# Designing a minibinder for flagellar FliJ

The target is the bacterial flagellar protein FliJ.

Target sequence: MATDYKALIRIRQWDLDEQRRQLGQLNAAYTRIEQEIAKLQADYEREQAALAETDFIAAGTFGNYTEGMIKRRNSLQQALKSLDQQIAEKTEEVREAFQEVKKFELAQEELEAAEDARLQRLENIELDDIAVDAHSRRQKAGD

Starting binder sequence: MTLEEVENKIIAVEAQLEILAIYYDKIEDDGDFDDDEFDEAFVEAMETLTKLRRERRELRELEEEAEEEEDE

Predicted starting complex, target first:
């Protein structure tokens, strides 16, 4: 009967690595969108300050700009909310995959420790037999 | 926690993730990667970051609601 977990551990490690990679990609996307929102807000504040020094003819153009900024910001914020959910779900999957790998690694370590202990007992029996044979040969030779 | 405290904790966790990424790149080049401590640290940091990002969003929404009420 197959009594070790090595092949299963390898398959689970590949799955864990892939899930971790996907989570890293989701987090990078989140950070990129955060940076875009920060840039959008900074650009808006800079334009607002610049137009505070101009005549009112530019006010209509700034109103259109403000409306576009709000629509873009809201779209980016919705993308962040969607990514939050995706990241939370993927993080949970990564945790579960890690626990599966760890569980089977520990079980494999226990199997290997039990086998090593069995082999050590067999080796000790062999060494005792060698010592008995060597003692017998010395007694015969002295005779 | 205040919004400022949450934002500072997010910065700290993002720094931890950056250090973990540098560690991972160094170890992969050597071909010696098998590190349960790395995997646990990574997933724990992502769990923490996820919770902090949600808390930040909730605090920001409360600030926006309070500001809208004052403008009326």
């Amino acid at each position: 009967m197959a009594t070790d977990y090595k092949a299963l551990i390898r398959i689970r490690q590949w799955d864990l690595d892939e899930q971790r990679r996907q989570l890293g990609q989701l987090n990078a996307a989140y950070t990129r969108i955060e940076q875009e929102i920060a840039k959008l807000q900074a650009d808006y504040e800079r334009e607002q300050a610049a137009l505070a020094e101009t005549d009112f003819i530019a006010a209509g153009t700034f109103g259109n700009y403000t409306e576009g900024m709000i629509k873009r910001r809201n779209s980016l914020q919705q993308a962040l909310k969607s990514l939050d959910q995706q990241i939370a779900e993927k993080t949970e999957e990564v945790r579960e995959a890690f626990q599966e790998v760890k569980k089977f690694e520990l079980a494999q370590e226990e199997l290997e420790a039990a086998e090593d202990a069995r082999l050590q007992r067999l080796e000790n029996i062999e060494l005792d037999d060698i010592a008995v044979d060597a003692h017998s040969r010395r007694q015969k030779a002295g005779d | 926690m205040t919004l400022e405290e949450v934002e500072n904790k997010i910065i700290a966790v993002e720094a931890q993730l950056e250090i973990l990424a540098i560690y991972y790149d160094k170890i992969e080049d050597d071909g010696d990667f098998d590190d349960d401590e790395f995997d646990e640290a990574f997933v724990e940091a992502m769990e923490t970051l996820t919770k902090l990002r949600r808390e930040r969003r909730e605090l920001r929404e409360l600030e926006e609601e309070a500001e809208e009420e004052e403008d009326e």

All structures and binding effects described here come from computation, and none has been measured.

## The first half of the binder's second helix

Round 1 pairs p.Phe38Trp with p.Asp39Val, and the change is predicted to be tolerated, leaving the starting design as the incumbent, or best so far. Trp38 rests against the target's Arg20, as Phe38 does. Val39 keeps the contact with target Phe98 but cannot form aspartate's salt bridge to Arg20, so that bridge seems dispensable here.

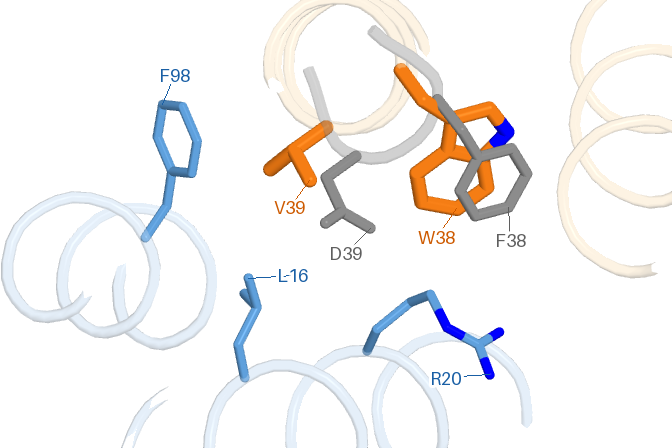
Mutations p.Phe38Trp and p.Asp39Val beside target Leu16, Arg20 and Phe98, with old side chains gray, new ones orange and target residues blue. Each close-up shows one of several predicted models, with close polar atoms joined by dashes; the text follows the consensus of the predictions, so the two can differ.

In round 2, p.Phe42Tyr and p.Glu47Asn score far below the incumbent. The original Phe42 lies against target Arg20 and Leu23, while Glu47 touches target Thr91 and pairs with Arg95. The variant cannot be placed reliably, so the added hydroxyl and the lost charge both remain suspects.

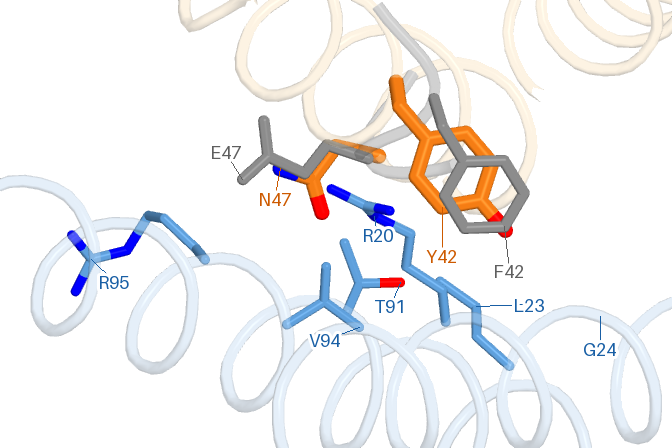
Mutations p.Phe42Tyr and p.Glu47Asn near target Arg20, Leu23, Thr91 and Arg95.

Round 3 brings p.Asp36Glu and p.Val43Phe, which together are expected to hurt badly. In the incumbent, Asp36 touches target Phe98 near the like-charged Glu105, and Val43 meets target Val94 and Arg95. Both side chains grow, but without a dependable model of the complex, crowding is only a guess.

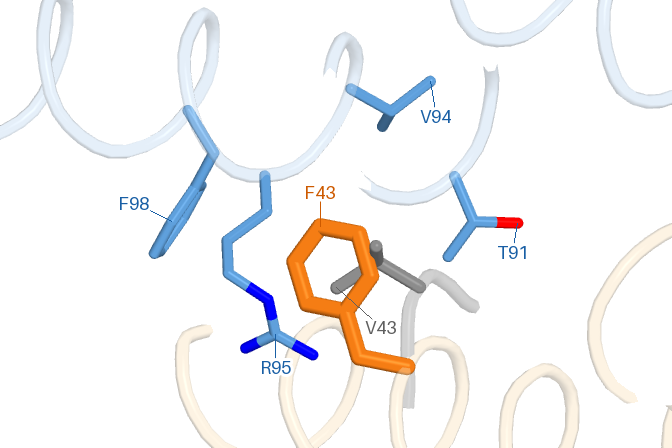
Mutation p.Val43Phe with target Thr91, Val94, Arg95 and Phe98.

With p.Asp39Ser and p.Arg53Lys in round 4, the modelled interaction gets weaker, and the binder's placement becomes uncertain. Serine offers target Phe98 little surface and Arg20 no charge. Lysine lacks the flat guanidinium group of Arg53, which hydrogen-bonds to target Asn27 and lies against Tyr30. Either change could be responsible.

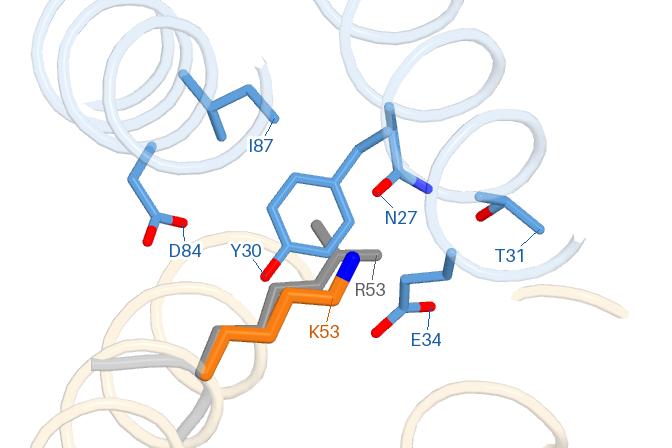
Mutation p.Arg53Lys, overlaid on the earlier pose, near target Asn27, Tyr30 and Glu34.

Round 5 tests p.Glu40Asp and p.Glu47Val, a pair predicted to be very damaging. No trustworthy binding arrangement emerges. Shortening Glu40 may withdraw it from target Phe98, and valine cannot reproduce Glu47's salt bridge to target Arg95. Both variants that remove this charge fare badly, though each carries another mutation.

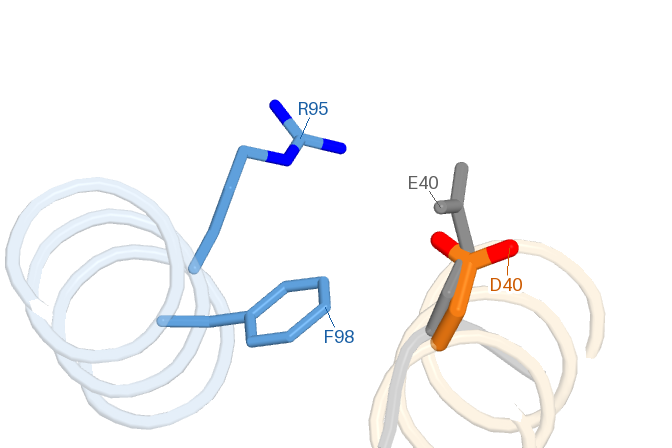
Mutation p.Glu40Asp beside target Arg95 and Phe98.

Round 6 combines p.Val43Gln with p.Arg57Lys and is predicted to weaken binding sharply. Glutamine puts a polar amide where Val43 meets the target's nonpolar Val94. Lysine keeps the charge of Arg57, which touches target Lys81 and pairs with Asp84, but shortens its reach. The variant's position is too uncertain to separate these effects.

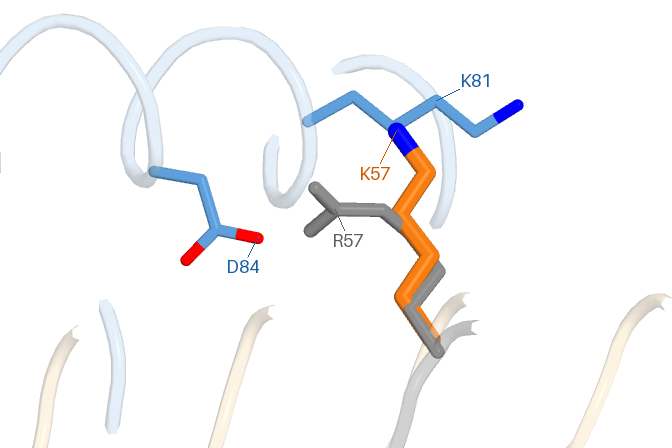
Mutation p.Arg57Lys, superimposed on the earlier pose, with target Lys81 and Asp84.

## Along the length of the interface

In round 7, p.Asp39Met and p.Glu64Trp are predicted to strengthen binding, and this variant becomes the incumbent. Met39 gives up the salt bridge to target Arg20 and lays its flexible, nonpolar chain against Arg95 and Phe98. Where Glu64 makes no lasting contact, Trp64 covers target Ile37, Arg73 and Gln77.

Burying more surface at both ends of the helix is a plausible explanation. However, the binder also shifts on the target, and neither mutation can claim the gain alone.

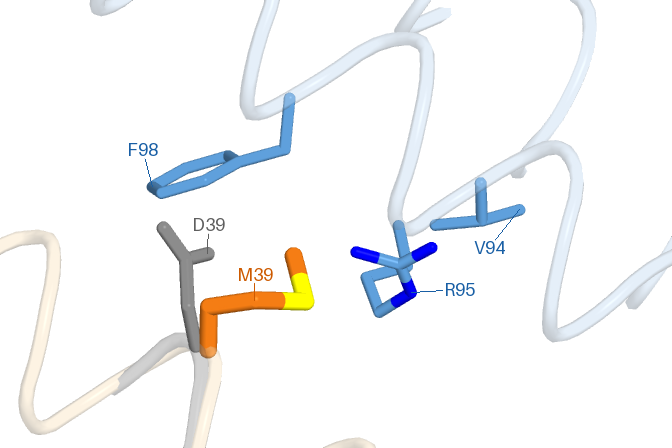
Mutation p.Asp39Met near target Val94, Arg95 and Phe98, with the old binder overlaid on the new pose.

Round 8 introduces p.Ala21Gln and p.Arg60Tyr and scores far below the incumbent. Gln21, in the first helix, gains a hydrogen bond to target Arg20. Tyr60, however, holds none of arginine's contacts: a salt bridge to target Glu34, packing against Ile37 and a hydrogen bond to Gln77. The binder's Arg56 and Arg57 each lose a contact too, suggesting that Arg60 steadies this region.

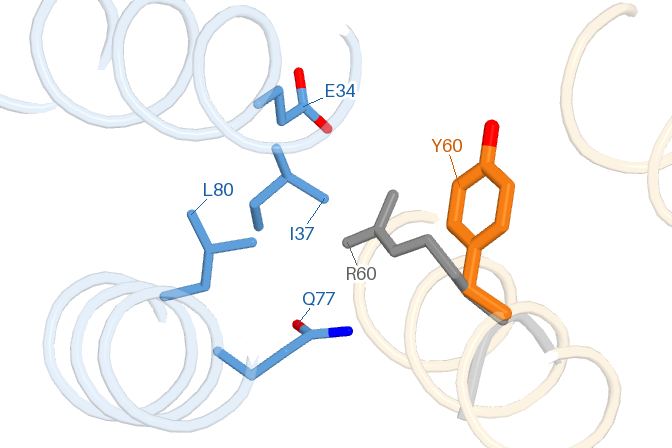
Mutation p.Arg60Tyr among target Glu34, Ile37, Gln77 and Leu80.

Round 9 applies p.Val43Phe with p.Asp71Asn, and the modelled interaction gets stronger, so both are carried forward. In the shifted pose, Val43 reaches only target Arg95, whereas Phe43 spans Thr91, Val94 and Arg95. Residue 71 just grazes target Tyr44 either way, making the ring the likelier contributor. The same phenylalanine scores poorly in round 3, so its value appears to depend on the pose or the accompanying mutations.

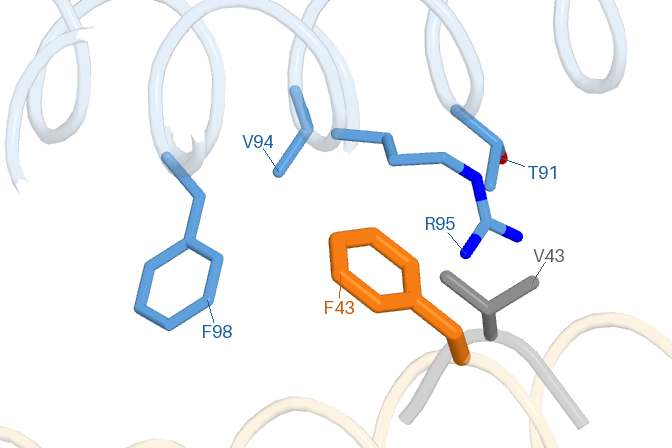
Mutation p.Val43Phe against target Thr91, Val94, Arg95 and Phe98.

For round 10, p.Phe43Tyr and p.Leu49Phe are expected to hurt severely, and no reliable complex results. Tyrosine adds a hydroxyl that may be hard to accommodate around target Thr91, Val94 and Arg95. Leu49 only brushes target Asn27, so any harm from enlarging it might arise within the binder.

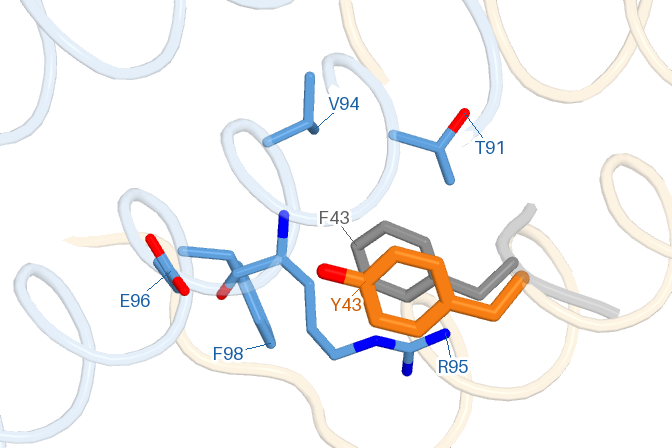
Mutation p.Phe43Tyr, overlaid on the earlier pose, near target Thr91, Val94 and Arg95.

Round 11 makes p.Ile22Ala and p.Arg56Lys, which are predicted to be advantageous and join the incumbent. Residue 22 has no steady hold on the target before or after. Lys56 touches target Glu34 and forms a salt bridge with it, just as Arg56 does. The contacts do not explain this gain.

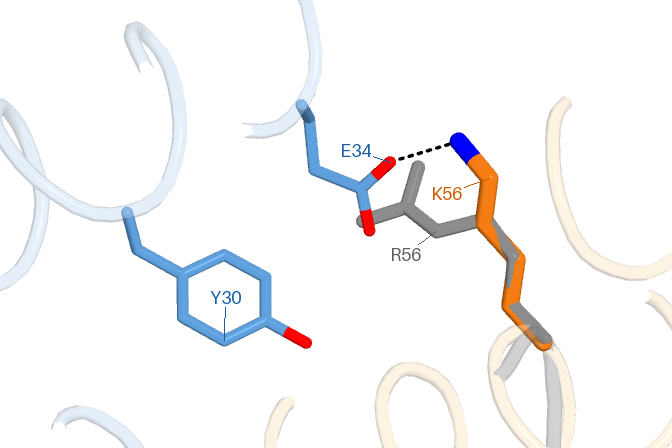
Mutation p.Arg56Lys beside target Tyr30 and Glu34.

## The acidic ends of the second helix

In round 12, p.Asp36Glu and p.Glu68Asp score level with the incumbent, which stays in place. Glu36 still touches target Phe98 and Lys102 but loses the salt bridge to the lysine. The shorter Asp68 keeps its pairing with target Arg73 while letting go of Ile70, and the binder's Glu67 loses its own bridge to Arg73. These outer contacts seem forgiving.

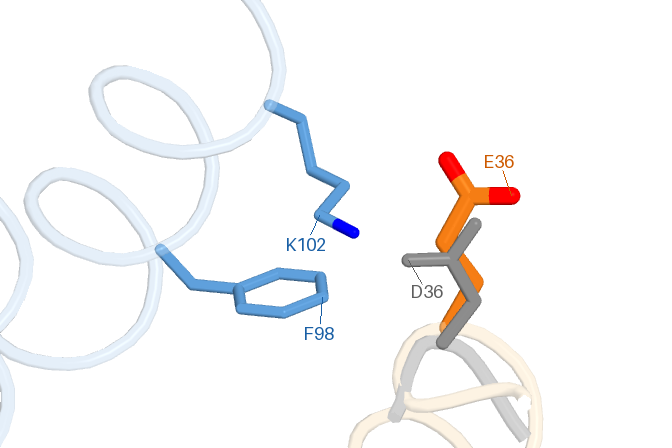
Mutation p.Asp36Glu with target Phe98 and Lys102.

Round 13 couples p.Asp35Pro with p.Asp36Glu and is predicted to leave binding about unchanged, so neither is kept. Proline, which often suits the start of a helix, removes a negative charge near target Glu105 and touches Phe98. This time Glu36 retains the salt bridge to target Lys102. Relieving a likely repulsion brings no evident reward here.

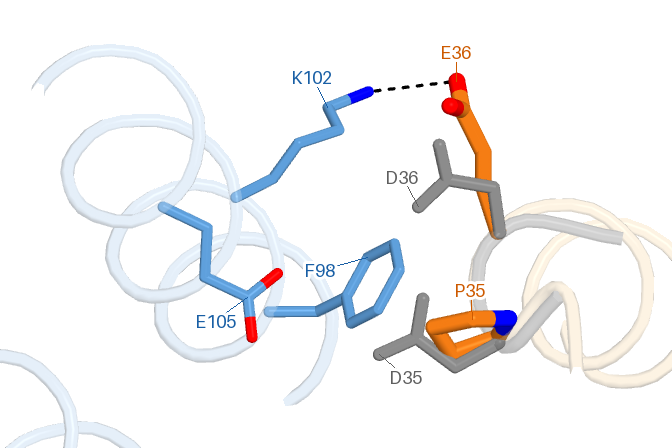
Mutations p.Asp35Pro and p.Asp36Glu near target Phe98, Lys102 and Glu105.

The mutations of round 14, p.Lys56Ile and p.Glu67Asp, are predicted to weaken binding. Uncharged Ile56 hardly reaches target Glu34, ending that salt bridge. Asp67 appears too short to keep glutamate's hydrogen bond to target Gln41 or its bridge to Arg73. A new hydrogen bond from binder Glu14 to target Thr31 does not make up the difference.

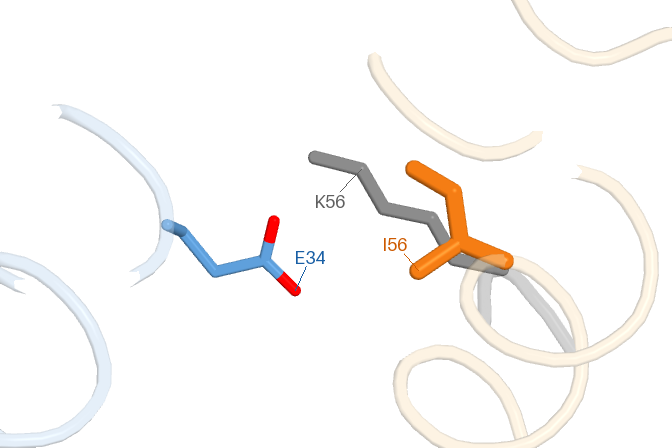
Mutation p.Lys56Ile beside target Glu34.

Round 15 tries p.Ala21Asp and p.Glu67Gln, which are predicted to be tolerated without displacing the incumbent. Asp21 gains a salt bridge and a backbone hydrogen bond with target Arg20. Neutral Gln67 loses the bond to target Gln41 and only skims Arg73. The gain may offset the loss, or both may matter little.

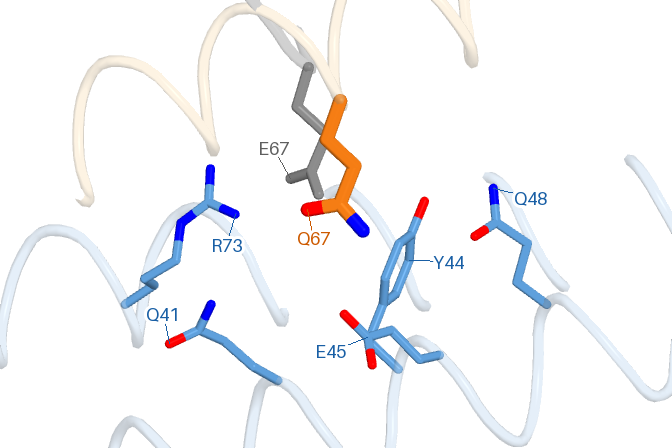
Mutation p.Glu67Gln near target Gln41, Tyr44 and Arg73.

## The contact face of the second helix

With p.Met39Phe and p.Arg57Trp in round 16, the modelled interaction is about as strong as before, and the incumbent stands. Met39 now touches only target Phe98, while Phe39 also reaches Leu16 and Arg20. Trp57 preserves arginine's hydrogen bond to target Tyr30 and its packing against Gln77, Lys81 and Asp84. It loses the Asp84 salt bridge, the Leu80 contact and a backbone hydrogen bond with Gln77, perhaps cancelling any benefit from Phe39.

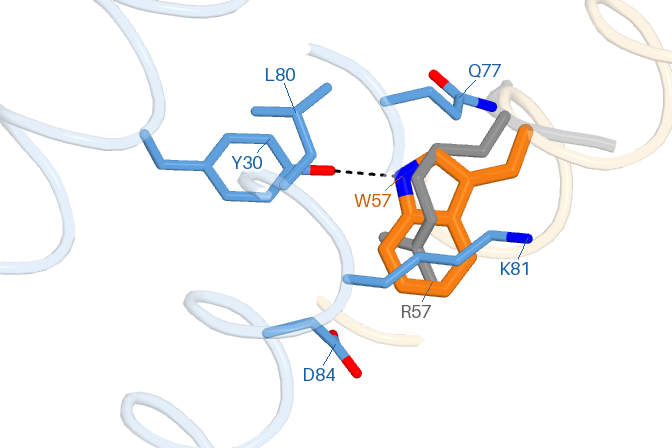
Mutation p.Arg57Trp among target Tyr30, Gln77, Leu80, Lys81 and Asp84.

Round 17, with p.Phe43Met and p.Glu68Phe, scores alongside the incumbent and is set aside. Met43 holds target Thr91 and Arg95 but releases Val94, which the binder's Phe42 picks up. Phe68 stays against target Ile70 without the salt bridge to Arg73. Another sizeable nonpolar side chain can apparently serve at position 43.

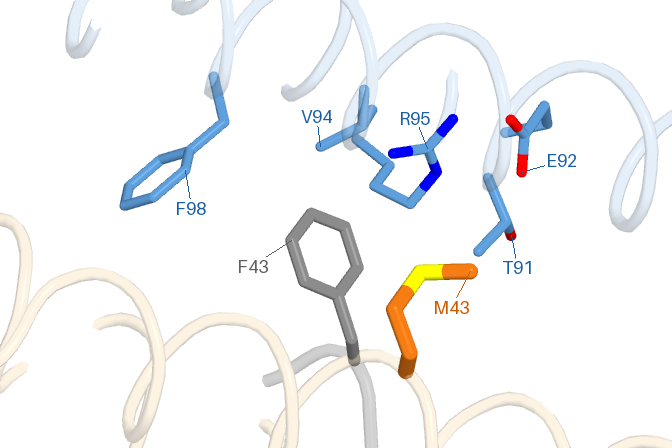
Mutation p.Phe43Met with target Thr91, Val94, Arg95 and Phe98.

In round 18, p.Glu14Val and p.Arg57Gln are expected neither to help nor to hurt, and are not adopted. Val14 gives up only a glancing contact with target Thr31. Gln57 hydrogen-bonds to target Tyr30 and Asp84 and still touches Gln77, although it misses Leu80 and Lys81. As in round 16, a positive charge at 57 seems optional.

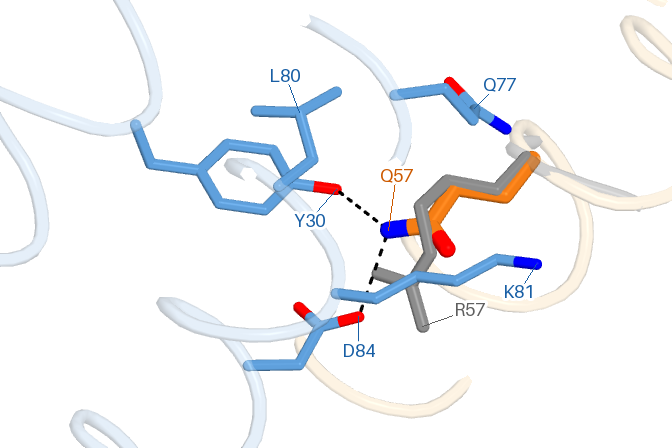
Mutation p.Arg57Gln near target Tyr30, Gln77 and Asp84.

Round 19 pairs p.Leu49Glu with p.Glu67Ala and is predicted to be highly damaging, leaving the binder's position unresolved. Alanine cannot supply Glu67's bonds to target Gln41 and Arg73, but round 15 loses those with little net cost. Suspicion therefore also falls on replacing Leu49, whose faint contact with target Asn27 does not explain so large a drop.

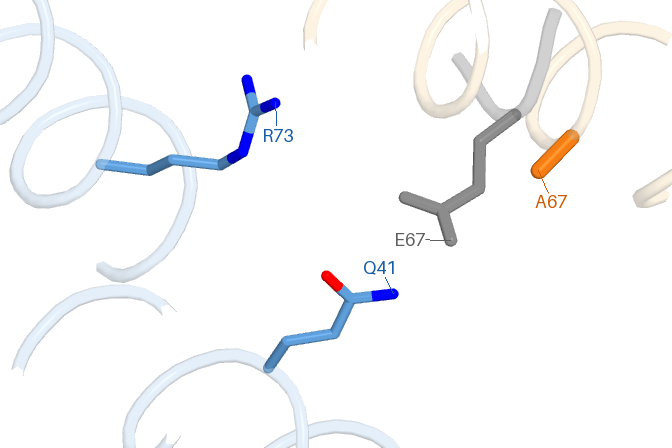
Mutation p.Glu67Ala beside target Gln41 and Arg73.

## What FliJ wants from a binder

The best design is the incumbent from round 11, carrying p.Ile22Ala, p.Asp39Met, p.Val43Phe, p.Arg56Lys, p.Glu64Trp and p.Asp71Asn. It scores far above the start, and its interface is predicted with confidence.

Final binder sequence: MTLEEVENKIIAVEAQLEILAAYYDKIEDDGDFDDDEFMEAFFEAMETLTKLRREKRELRELEWEAEEEENE

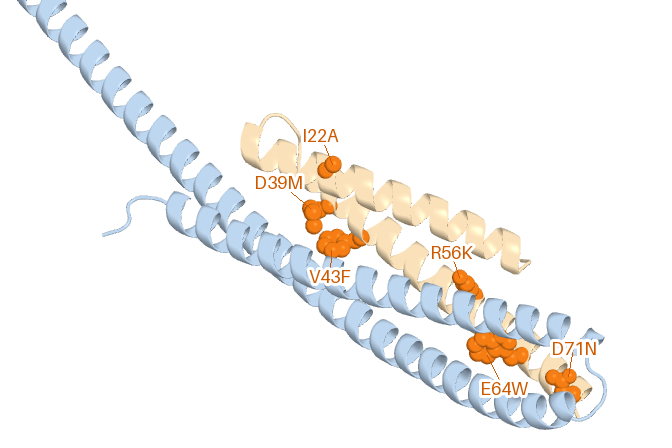
The final complex, with the target pale blue, the binder pale orange and side chains that differ from the start shown as orange spheres.

The predictions favor a long helix with nonpolar packing toward both ends and a polar middle. At one end, methionine or phenylalanine suits binder positions 39 and 43, facing target Phe98 and the Thr91, Val94 and Arg95 patch. Binder Phe42 and Met46 cover target Leu23. At the other end, Trp64 lies across target Ile37, Arg73 and Gln77.

In the middle, the models favor positive charges at binder positions 56 and 60, opposite target Glu34, with Arg53 against Asn27 and Tyr30. Position 57 accepts arginine, tryptophan or glutamine, each hydrogen-bonding to target Tyr30. Binder Asp25, Asp36, Glu61, Glu67 and Glu68 pair with basic target residues, though the bridges from 36, 67 and 68 look individually negotiable.

The predictions argue against replacing binder Arg60 or Leu49, putting polar groups at 42 or 43, shortening Glu67 or removing the charge at 56. Replacing Glu47 also fares badly in the starting design. Every round changes two residues, so each of these preferences is an inference and may shift with the pose.